# A nanobody interface on a Microbacterium cupin

The target, a cupin type-2 domain-containing protein from an unclassified Microbacterium: MTTDSSRLIAAGTRDLEEQNPFREGRIAPAKAMDGPGFKLRHLAFDAGVVMREHSAPVPLLLHVASGRVLLRIDDAEHELLPGAVFYIAPKVPHEVEASEPSRLLLTLIG

The starting nanobody: QVQLVESGGGLVQAGGSLRLSCAASRSIKNLNFSGWYRQAPGKQRELVADITHRGRLIYADSVKGRFTIARDNAKNTAYLQMNSLKPEDTAVYYCNAFVAGGVFEILWGQGTQVTVSS

Computed backbone of the complex, before any changes:
Amino acid sequence: MTTDSSRLIAAGTRDLEEQNPFREGRIAPAKAMDGPGFKLRHLAFDAGVVMREHSAPVPLLLHVASGRVLLRIDDAEHELLPGAVFYIAPKVPHEVEASEPSRLLLTLIG
Amino acid sequence: QVQLVESGGGLVQAGGSLRLSCAASRSIKNLNFSGWYRQAPGKQRELVADITHRGRLIYADSVKGRFTIARDNAKNTAYLQMNSLKPEDTAVYYCNAFVAGGVFEILWGQGTQVTVSS
């Protein structure tokens, strides 16, 4: 591969499904892209799967591409639907639960 | 940097046993062992054995009753005990892990060859 000035990672949710199928009873992780100054992760949650409390050392944008998740952060619970985008500051603990099969795109900056 | 290292592969006769190990190079918070996989020549990589987030054990149908997965969290080590081996089990075996948090790192081992002769 030569150096690219742009890259299509996924044209839509069908591409995401093909690239990273759900796995029974767990999170299926995929490295969508490591770029200059950012990392993009694709996490596919089976229904009922919980990513227990964790944090990132850098700013994080959490995007819901499909499904429905509950984000627990700062003693609050947020229901996030497809198209939702949520900002999480560095080192802030949070937990994510998928109520149905769900796909998250996480952009880590820095 | 963290690396996953598989070991325990080799050549064994049909009906024999091998025990695979997968170790992280150092202790990591929130390391999620994602399972044992294998890839035979000309085939896609397939899941062999897994432990779900709730502790349920999952095995591919072709290995149920013959393979046993185990984990030693204190040593960041996962094991795959393979009994009653068949020539069809011949493949490169990989372990996979995911760090939930940090930069969400995805780790694969280099693989260990298992060859079962008839």
């Amino acid at each position: 591969m030569t150096t690219d000035s742009s890259r299509l990672i996924a044209a839509g949710t069908r591409d995401l499904e093909e690239q990273n199928p759900f796995r029974e009873g767990r999170i299926a992780p995929a490295k969508a892209m490591d770029g200059p100054g950012f990392k993009l992760r694709h996490l596919a949650f089976d229904a009922g799967v919980v990513m227990r409390e964790h944090s990132a050392p850098v700013p994080l944008l959490l995007h819901v591409a499909s499904g429905r998740v509950l984000l627990r952060i700062d003693d609050a619970e947020h229901e996030l639907l497809p198209g939702a985008v949520f900002y999480i500051a560095p080192k802030v603990p949070h937990e994510v639960e998928a109520s149905e099969p769900s796909r998250l795109l996480l952009t880590l900056i820095g | 940097q963290v690396q996953l290292v598989e070991s325990g592969g080799g050549l064994v006769q049909a009906g024999g046993s091998l025990r695979l190990s997968c170790a992280a190079s150092r202790s990591i918070k929130n390391l999620n062992f994602s399972g044992w996989y294998r890839q035979a020549p000309g085939k896609q990589r397939e899941l062999v054995a897994d432990i779900t987030h709730r502790g349920r054990l999952i095995y591919a149908d072709s290995v149920k009753g013959r393979f046993t997965i185990a984990r030693d969290n204190a040593k960041n080590t996962a094991y795959l005990q393979m009994n009653s081996l068949k020539p069809e089990d011949t493949a490169v075996y990989y372990c996979n892990a995911f760090v939930a948090g940090g930069v969400f790192e995805i780790l694969w081992g280099q693989g260990t060859q298992v060859t079962v002769s008839s």

The site combines target strands, carrying Pro29, Arg41, Leu43, Met51, Leu106 and Leu108, with loops spanning Arg23 to Arg26 and Arg52 to Pro57. Numbering is sequential along each chain and follows no antibody scheme.

All structures and outcomes here are computed, not measured. Each variant mutates one nanobody residue and is compared with the parent sequence, the best design up to that point.

## Across the three binding loops

Thr52 in CDR2 rests against the target's Gly25. Is a variant with glutamine in place of Thr52 predicted to bind more strongly than the parent? No, far more weakly. It has no reliable modelled position on the target, so the cause is uncertain, but a longer side chain may not fit so near the target's backbone.

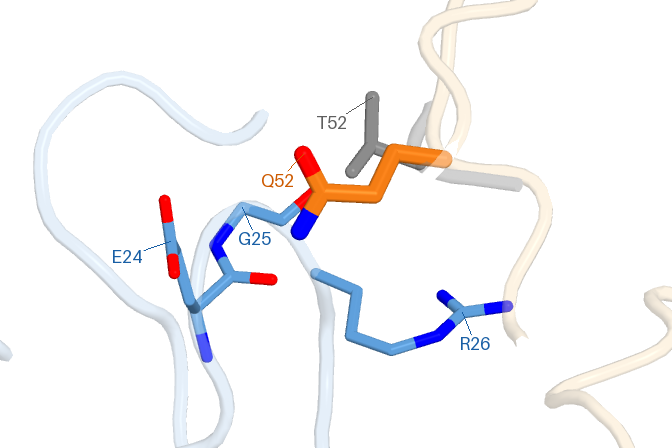
Glutamine in place of Thr52, overlaid on the parent's pose near target Glu24, Gly25 and Arg26, with the old side chain gray, the new one orange and target residues blue. The close-ups each come from a single predicted structure, whose polar contacts are dashed; the text counts only contacts that most of the models share.

Ala100 in CDR3 touches the target's Met51. Is glycine in place of Ala100 harmful or helpful to the complex? Very harmful, by prediction, and no dependable arrangement emerges. Glycine removes a methyl group and frees the backbone, and either change could unsettle the loop.

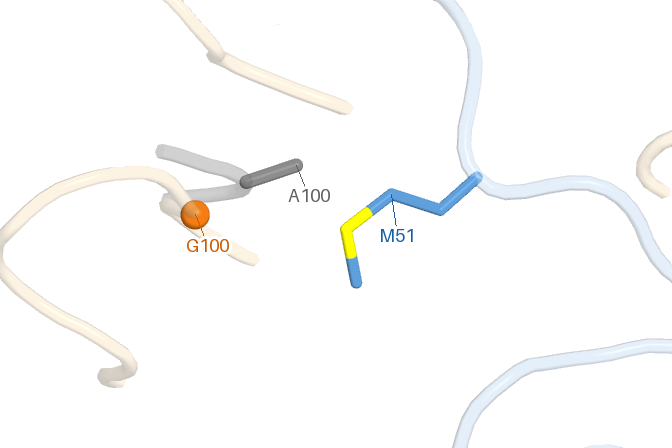
Glycine in place of Ala100, with target Met51.

Phe104 in CDR3 sits among the target's Arg41, Leu43, Met51, His54, Leu106 and Leu108, and its backbone hydrogen-bonds to Arg41. Does methionine in place of Phe104 at least match the parent? No, its predicted binding falls far short, and its placement is uncertain. A flexible chain probably fills this largely hydrophobic pocket less well than a flat ring.

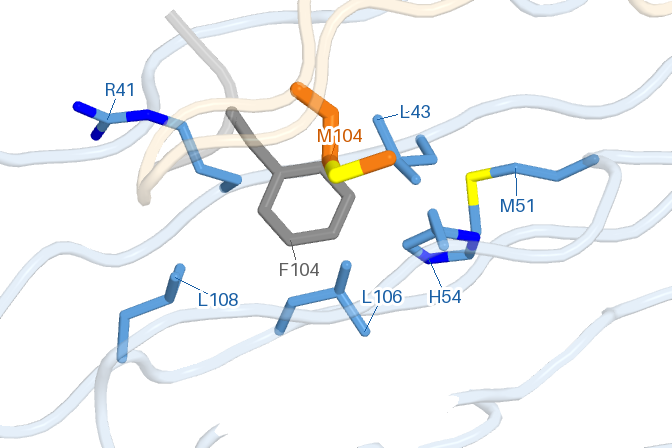
Methionine in place of Phe104, among target Arg41, Leu43, Met51, His54, Leu106 and Leu108.

The backbone of Ser34 in CDR1 hydrogen-bonds to the target's Arg23. Does arginine in place of Ser34 give a stronger binder? No, the prediction is much weaker, with no trustworthy geometry. An added positive charge is likely unwelcome beside the target's Arg23 and Arg26.

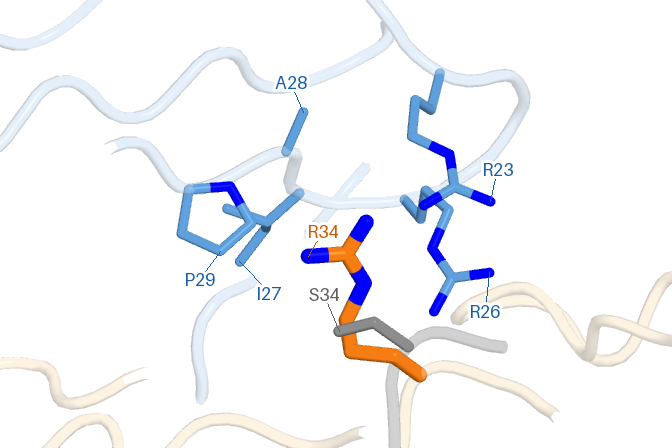
Arginine in place of Ser34, with target Arg23, Arg26, Ile27, Ala28 and Pro29.

Gly101 in CDR3 only grazes the target's His54 and Ser55. Does serine in place of Gly101 harm or help? It is predicted to harm, leaving the binding mode unresolved. Such light contacts explain little, though the loop may need a bend that glycine adopts most easily.

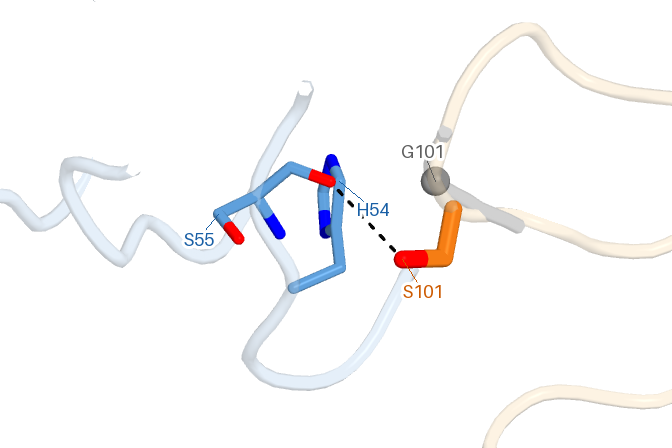
Serine in place of Gly101, beside target His54 and Ser55.

## Facing the target's Arg23 to Arg26 loop

Ile58 in CDR2 leans on the target's Glu24. Is alanine in place of Ile58 at least as good as the parent? No, it falls well below in predicted binding and cannot be placed reliably. Shortening the side chain presumably removes useful nonpolar surface.

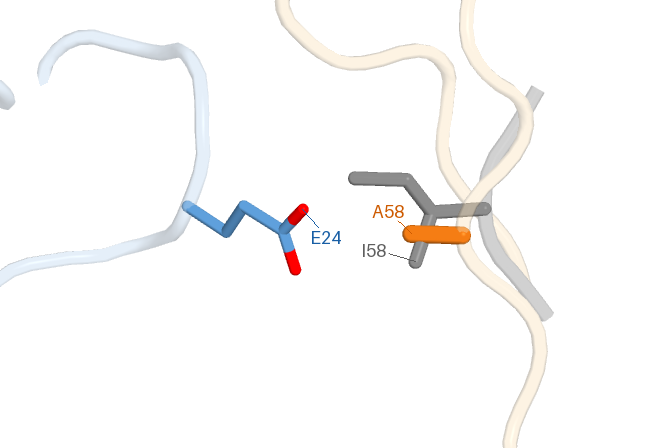
Alanine in place of Ile58, overlaid on the parent's pose near target Glu24.

Is tyrosine in place of Ile58, at that same contact with target Glu24, expected to strengthen binding? No, it is expected to weaken it greatly, again without a clear docking arrangement. Since both smaller and larger residues fare badly, isoleucine's size and branched shape may be what fits.

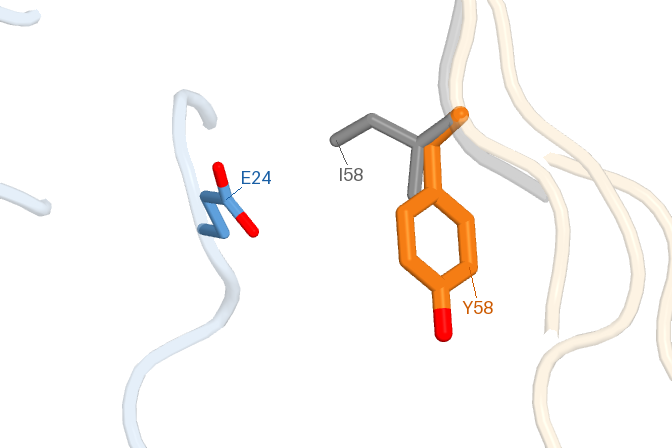
Tyrosine in place of Ile58, overlaid on the parent's pose near target Glu24.

Is leucine in place of Ser34, whose backbone bonds to target Arg23, harmful or helpful? Neither; the prediction is roughly neutral. Leucine meets the target's Arg26 and Pro29, but the bond to Arg23 goes. The nanobody also loses hydrogen bonds from Phe33's backbone to Arg26 and from Tyr37 to Arg23, plus Ile58's contact with Glu24. Gains and losses seem to cancel, and the parent keeps serine.

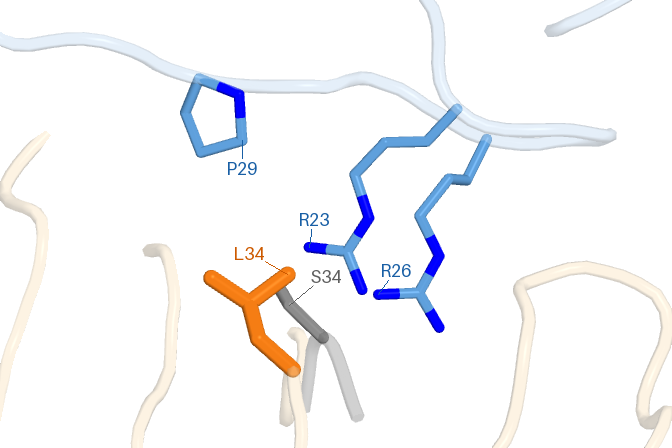
Leucine in place of Ser34, with target Arg23, Arg26 and Pro29.

Asp50 in CDR2 forms salt bridges with the target's Arg23 and Arg26 and lies against the latter. Does valine in place of Asp50 keep pace with the parent? No, it is predicted to lag far behind, and no credible complex results. Valine offers the arginines no countercharge, which is the likely cost.

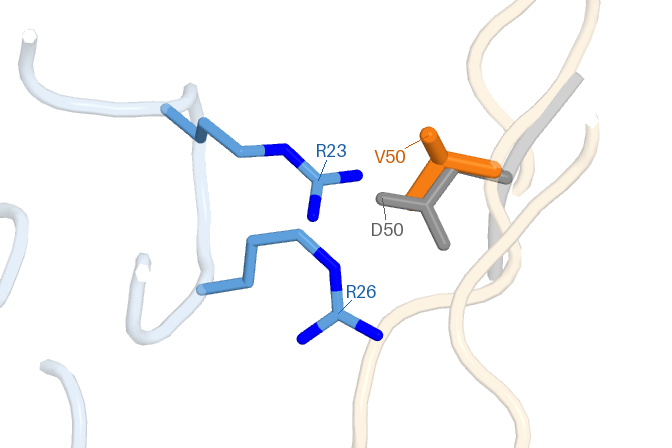
Valine in place of Asp50, overlaid on the parent's pose near target Arg23 and Arg26.

Does tryptophan in place of Asp50, the partner of those two target arginines, bind more strongly? No, far more weakly by prediction, with its position in doubt. Aromatic rings can stack against arginine, but that apparently cannot replace the charge pairing here.

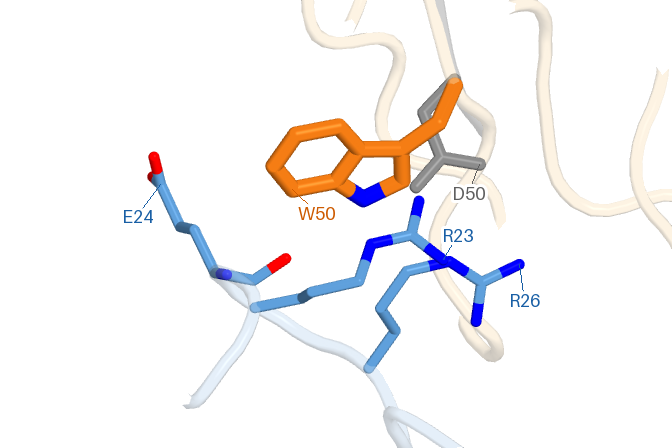
Tryptophan in place of Asp50, overlaid on the parent's pose near target Arg23, Glu24 and Arg26.

## Along CDR3

Gly102 makes a backbone-to-backbone hydrogen bond with the target's Ser55. Is isoleucine in place of Gly102 a hindrance or a help? A hindrance, in the prediction, and the docking becomes uncertain. A branched side chain may crowd this close approach or restrict the loop's shape.

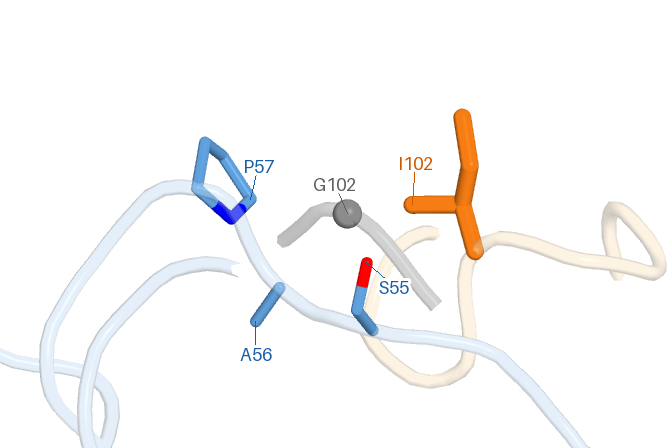
Isoleucine in place of Gly102, with target Ser55, Ala56 and Pro57.

Ile106 lies across the target's Pro29, Ala30 and Lys31. Does tryptophan in place of Ile106 meet the parent's standard? No, its computed binding falls short, and no firm placement emerges. The large ring may be too bulky for this stretch of strand.

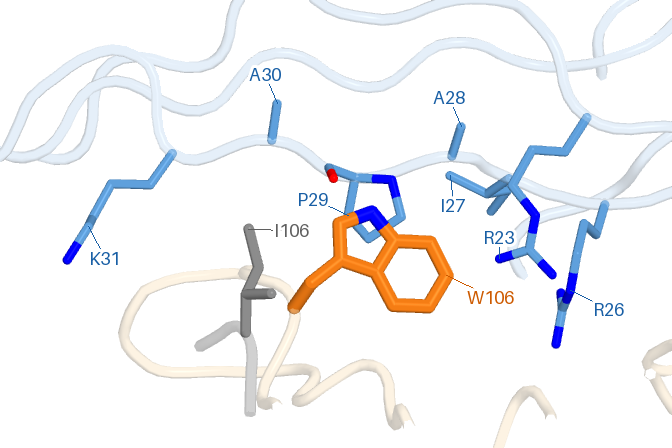
Tryptophan in place of Ile106, overlaid on the parent's pose near target Arg23 and Arg26 through Lys31.

## CDR2 and neighbouring CDR1

Is asparagine in place of Asp50, which bridges to target Arg23 and Arg26, predicted to bind more strongly? No, much more weakly, and the modelled arrangement is unreliable. Asparagine keeps nearly the same shape without the charge, so charge is probably what matters.

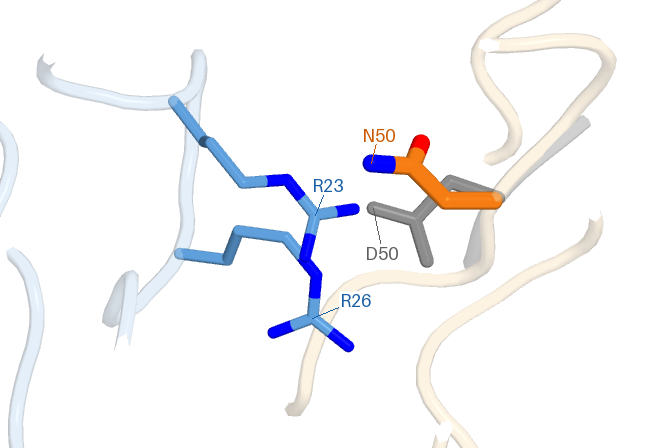
Asparagine in place of Asp50, overlaid on the parent's pose near target Arg23 and Arg26.

His53 in CDR2 shares a backbone hydrogen bond with the target's Gly25 and touches its Val49. Is aspartate in place of His53 harmful or helpful? Helpful, by prediction, and this variant becomes the parent. Aspartate only brushes the target's Gly25, Val49 and Val50, so direct contacts do not explain the gain. Negative charge may suit this arginine-rich surface.

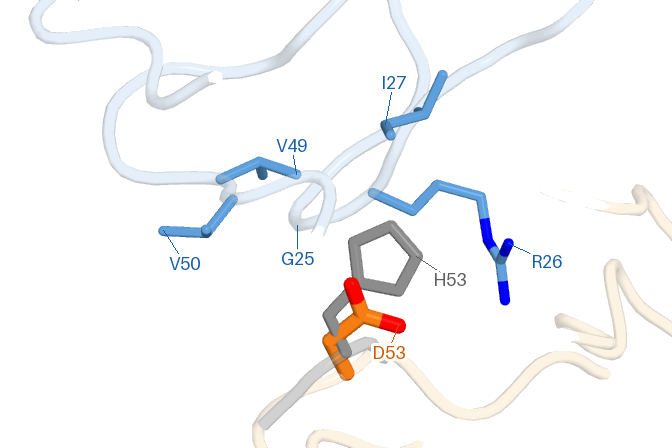
Aspartate in place of His53, with target Gly25, Arg26, Ile27, Val49 and Val50.

In this parent, Ser34 hydrogen-bonds to target Arg26 and, through its backbone, to Arg23. Does isoleucine in place of Ser34 at least equal the parent? Yes, it surpasses it in predicted binding and is carried forward alongside Asp53.

Isoleucine makes no lasting target contact itself. The nanobody's Phe33 trades its backbone bond to target Arg26 for contacts with Arg26 and Pro29. Asp50 settles against Arg26 but loses its bridge to Arg23, and Thr52 leaves Gly25. The benefit therefore seems indirect, perhaps from repositioning neighbours. Hydrophobicity alone may not suffice, since leucine was neutral in the earlier parent.

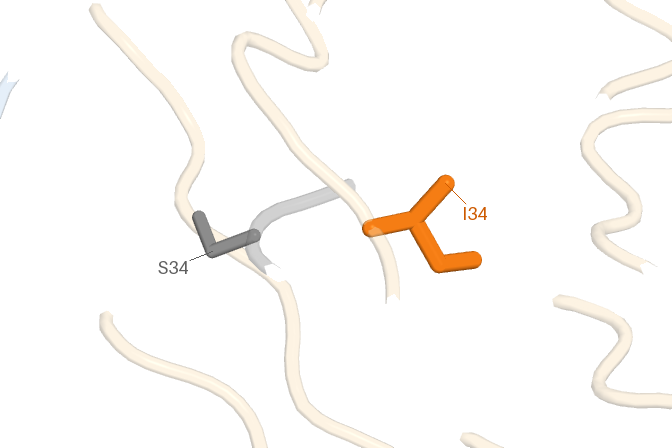
Isoleucine in place of Ser34, with the previous binder overlaid on the new pose and no target residue near enough to draw.

Leu57 in CDR2 has no persistent contact with the target. Is isoleucine in place of Leu57 a stronger binder? No, the two are predicted to be equivalent, and leucine stays. Isoleucine also stays clear of the target, so this conservative mutation probably leaves the interface alone.

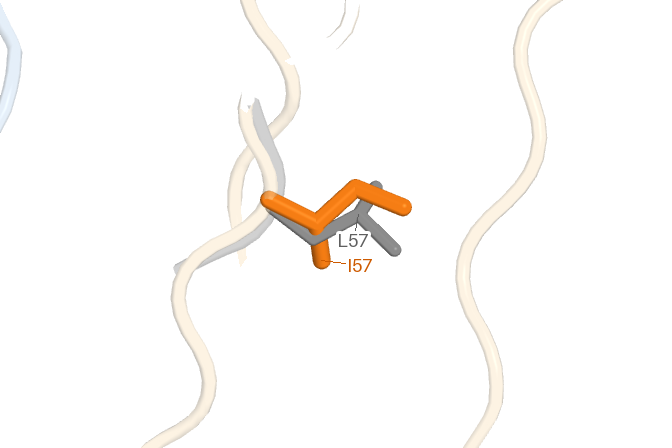
Isoleucine in place of Leu57, with no target residue near enough to draw.

Asp50 now lies against target Arg26 and forms its only salt bridge there. In this setting, is asparagine in place of Asp50 harmful or helpful? Very harmful, the prediction says. Asparagine scarcely reaches Arg26, and the nanobody's Tyr37 loses its hydrogen bond to target Arg23, although Ile58 regains contact with Glu24. The negative charge still appears necessary.

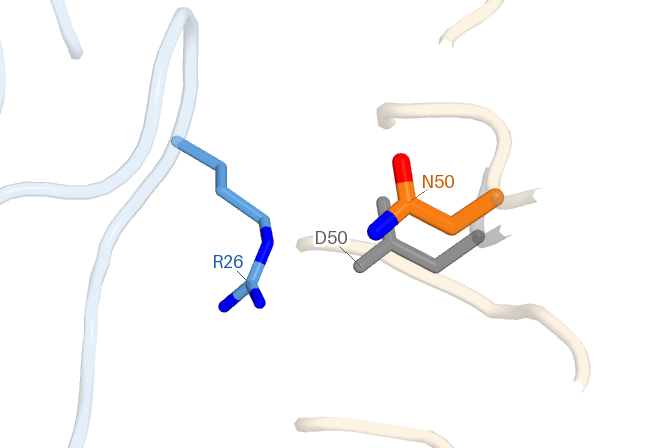
Asparagine in place of Asp50, beside target Arg26.

Arg56 in CDR2 forms a salt bridge with the target's Glu24 and touches its Gly25. Does lysine in place of Arg56 hold level with the parent? Yes, it about matches it in predicted binding, and arginine is retained. Lysine keeps the Gly25 contact without the salt bridge, suggesting that this particular bridge is dispensable.

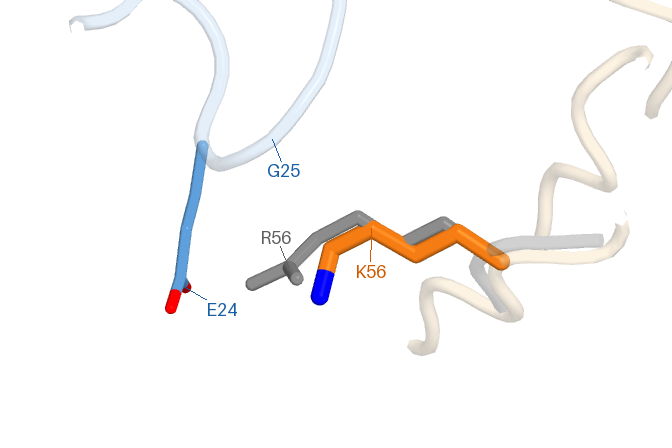
Lysine in place of Arg56, with target Glu24 and Gly25.

## The assembled interface

The best design has aspartate in place of His53 and isoleucine in place of Ser34: QVQLVESGGGLVQAGGSLRLSCAASRSIKNLNFIGWYRQAPGKQRELVADITDRGRLIYADSVKGRFTIARDNAKNTAYLQMNSLKPEDTAVYYCNAFVAGGVFEILWGQGTQVTVSS

Its predicted binding is far better than the starting nanobody's, and its interface is modelled with confidence. Here Asp53 forms a salt bridge with the target's Arg52, a possible reason for its value. The nanobody's Phe33, Asp50, Thr52 and Ile58 all gather around target Arg26.

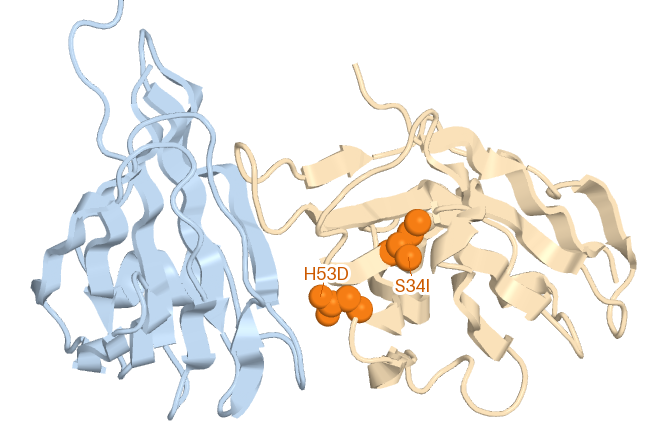
The final complex, with the target pale blue, the binder pale orange and side chains that differ from the start as orange spheres.

## What this target wants

The predictions favor acidic residues facing the target's arginines, with binder Asp50 paired to Arg26 and Asp53 near Arg52. They favor an aromatic Phe104 in the pocket formed by target Arg41, Met51, His54, Leu106 and Leu108, with small Ala100 against Met51 and Ile106 along Pro29 to Lys31. Phe33 and Phe98 also cover target Pro29, though neither was varied.

Elsewhere on the binder, they favor glycines at 101 and 102, compact threonine at 52, and isoleucine at 34 and 58. Positions 56 and 57 tolerate the conservative mutations tried. The changes to avoid are removing the charge at 50, adding positive charge at 34, replacing the ring at 104, trimming 58 or 100, and enlarging 52, 58, 101, 102 or 106.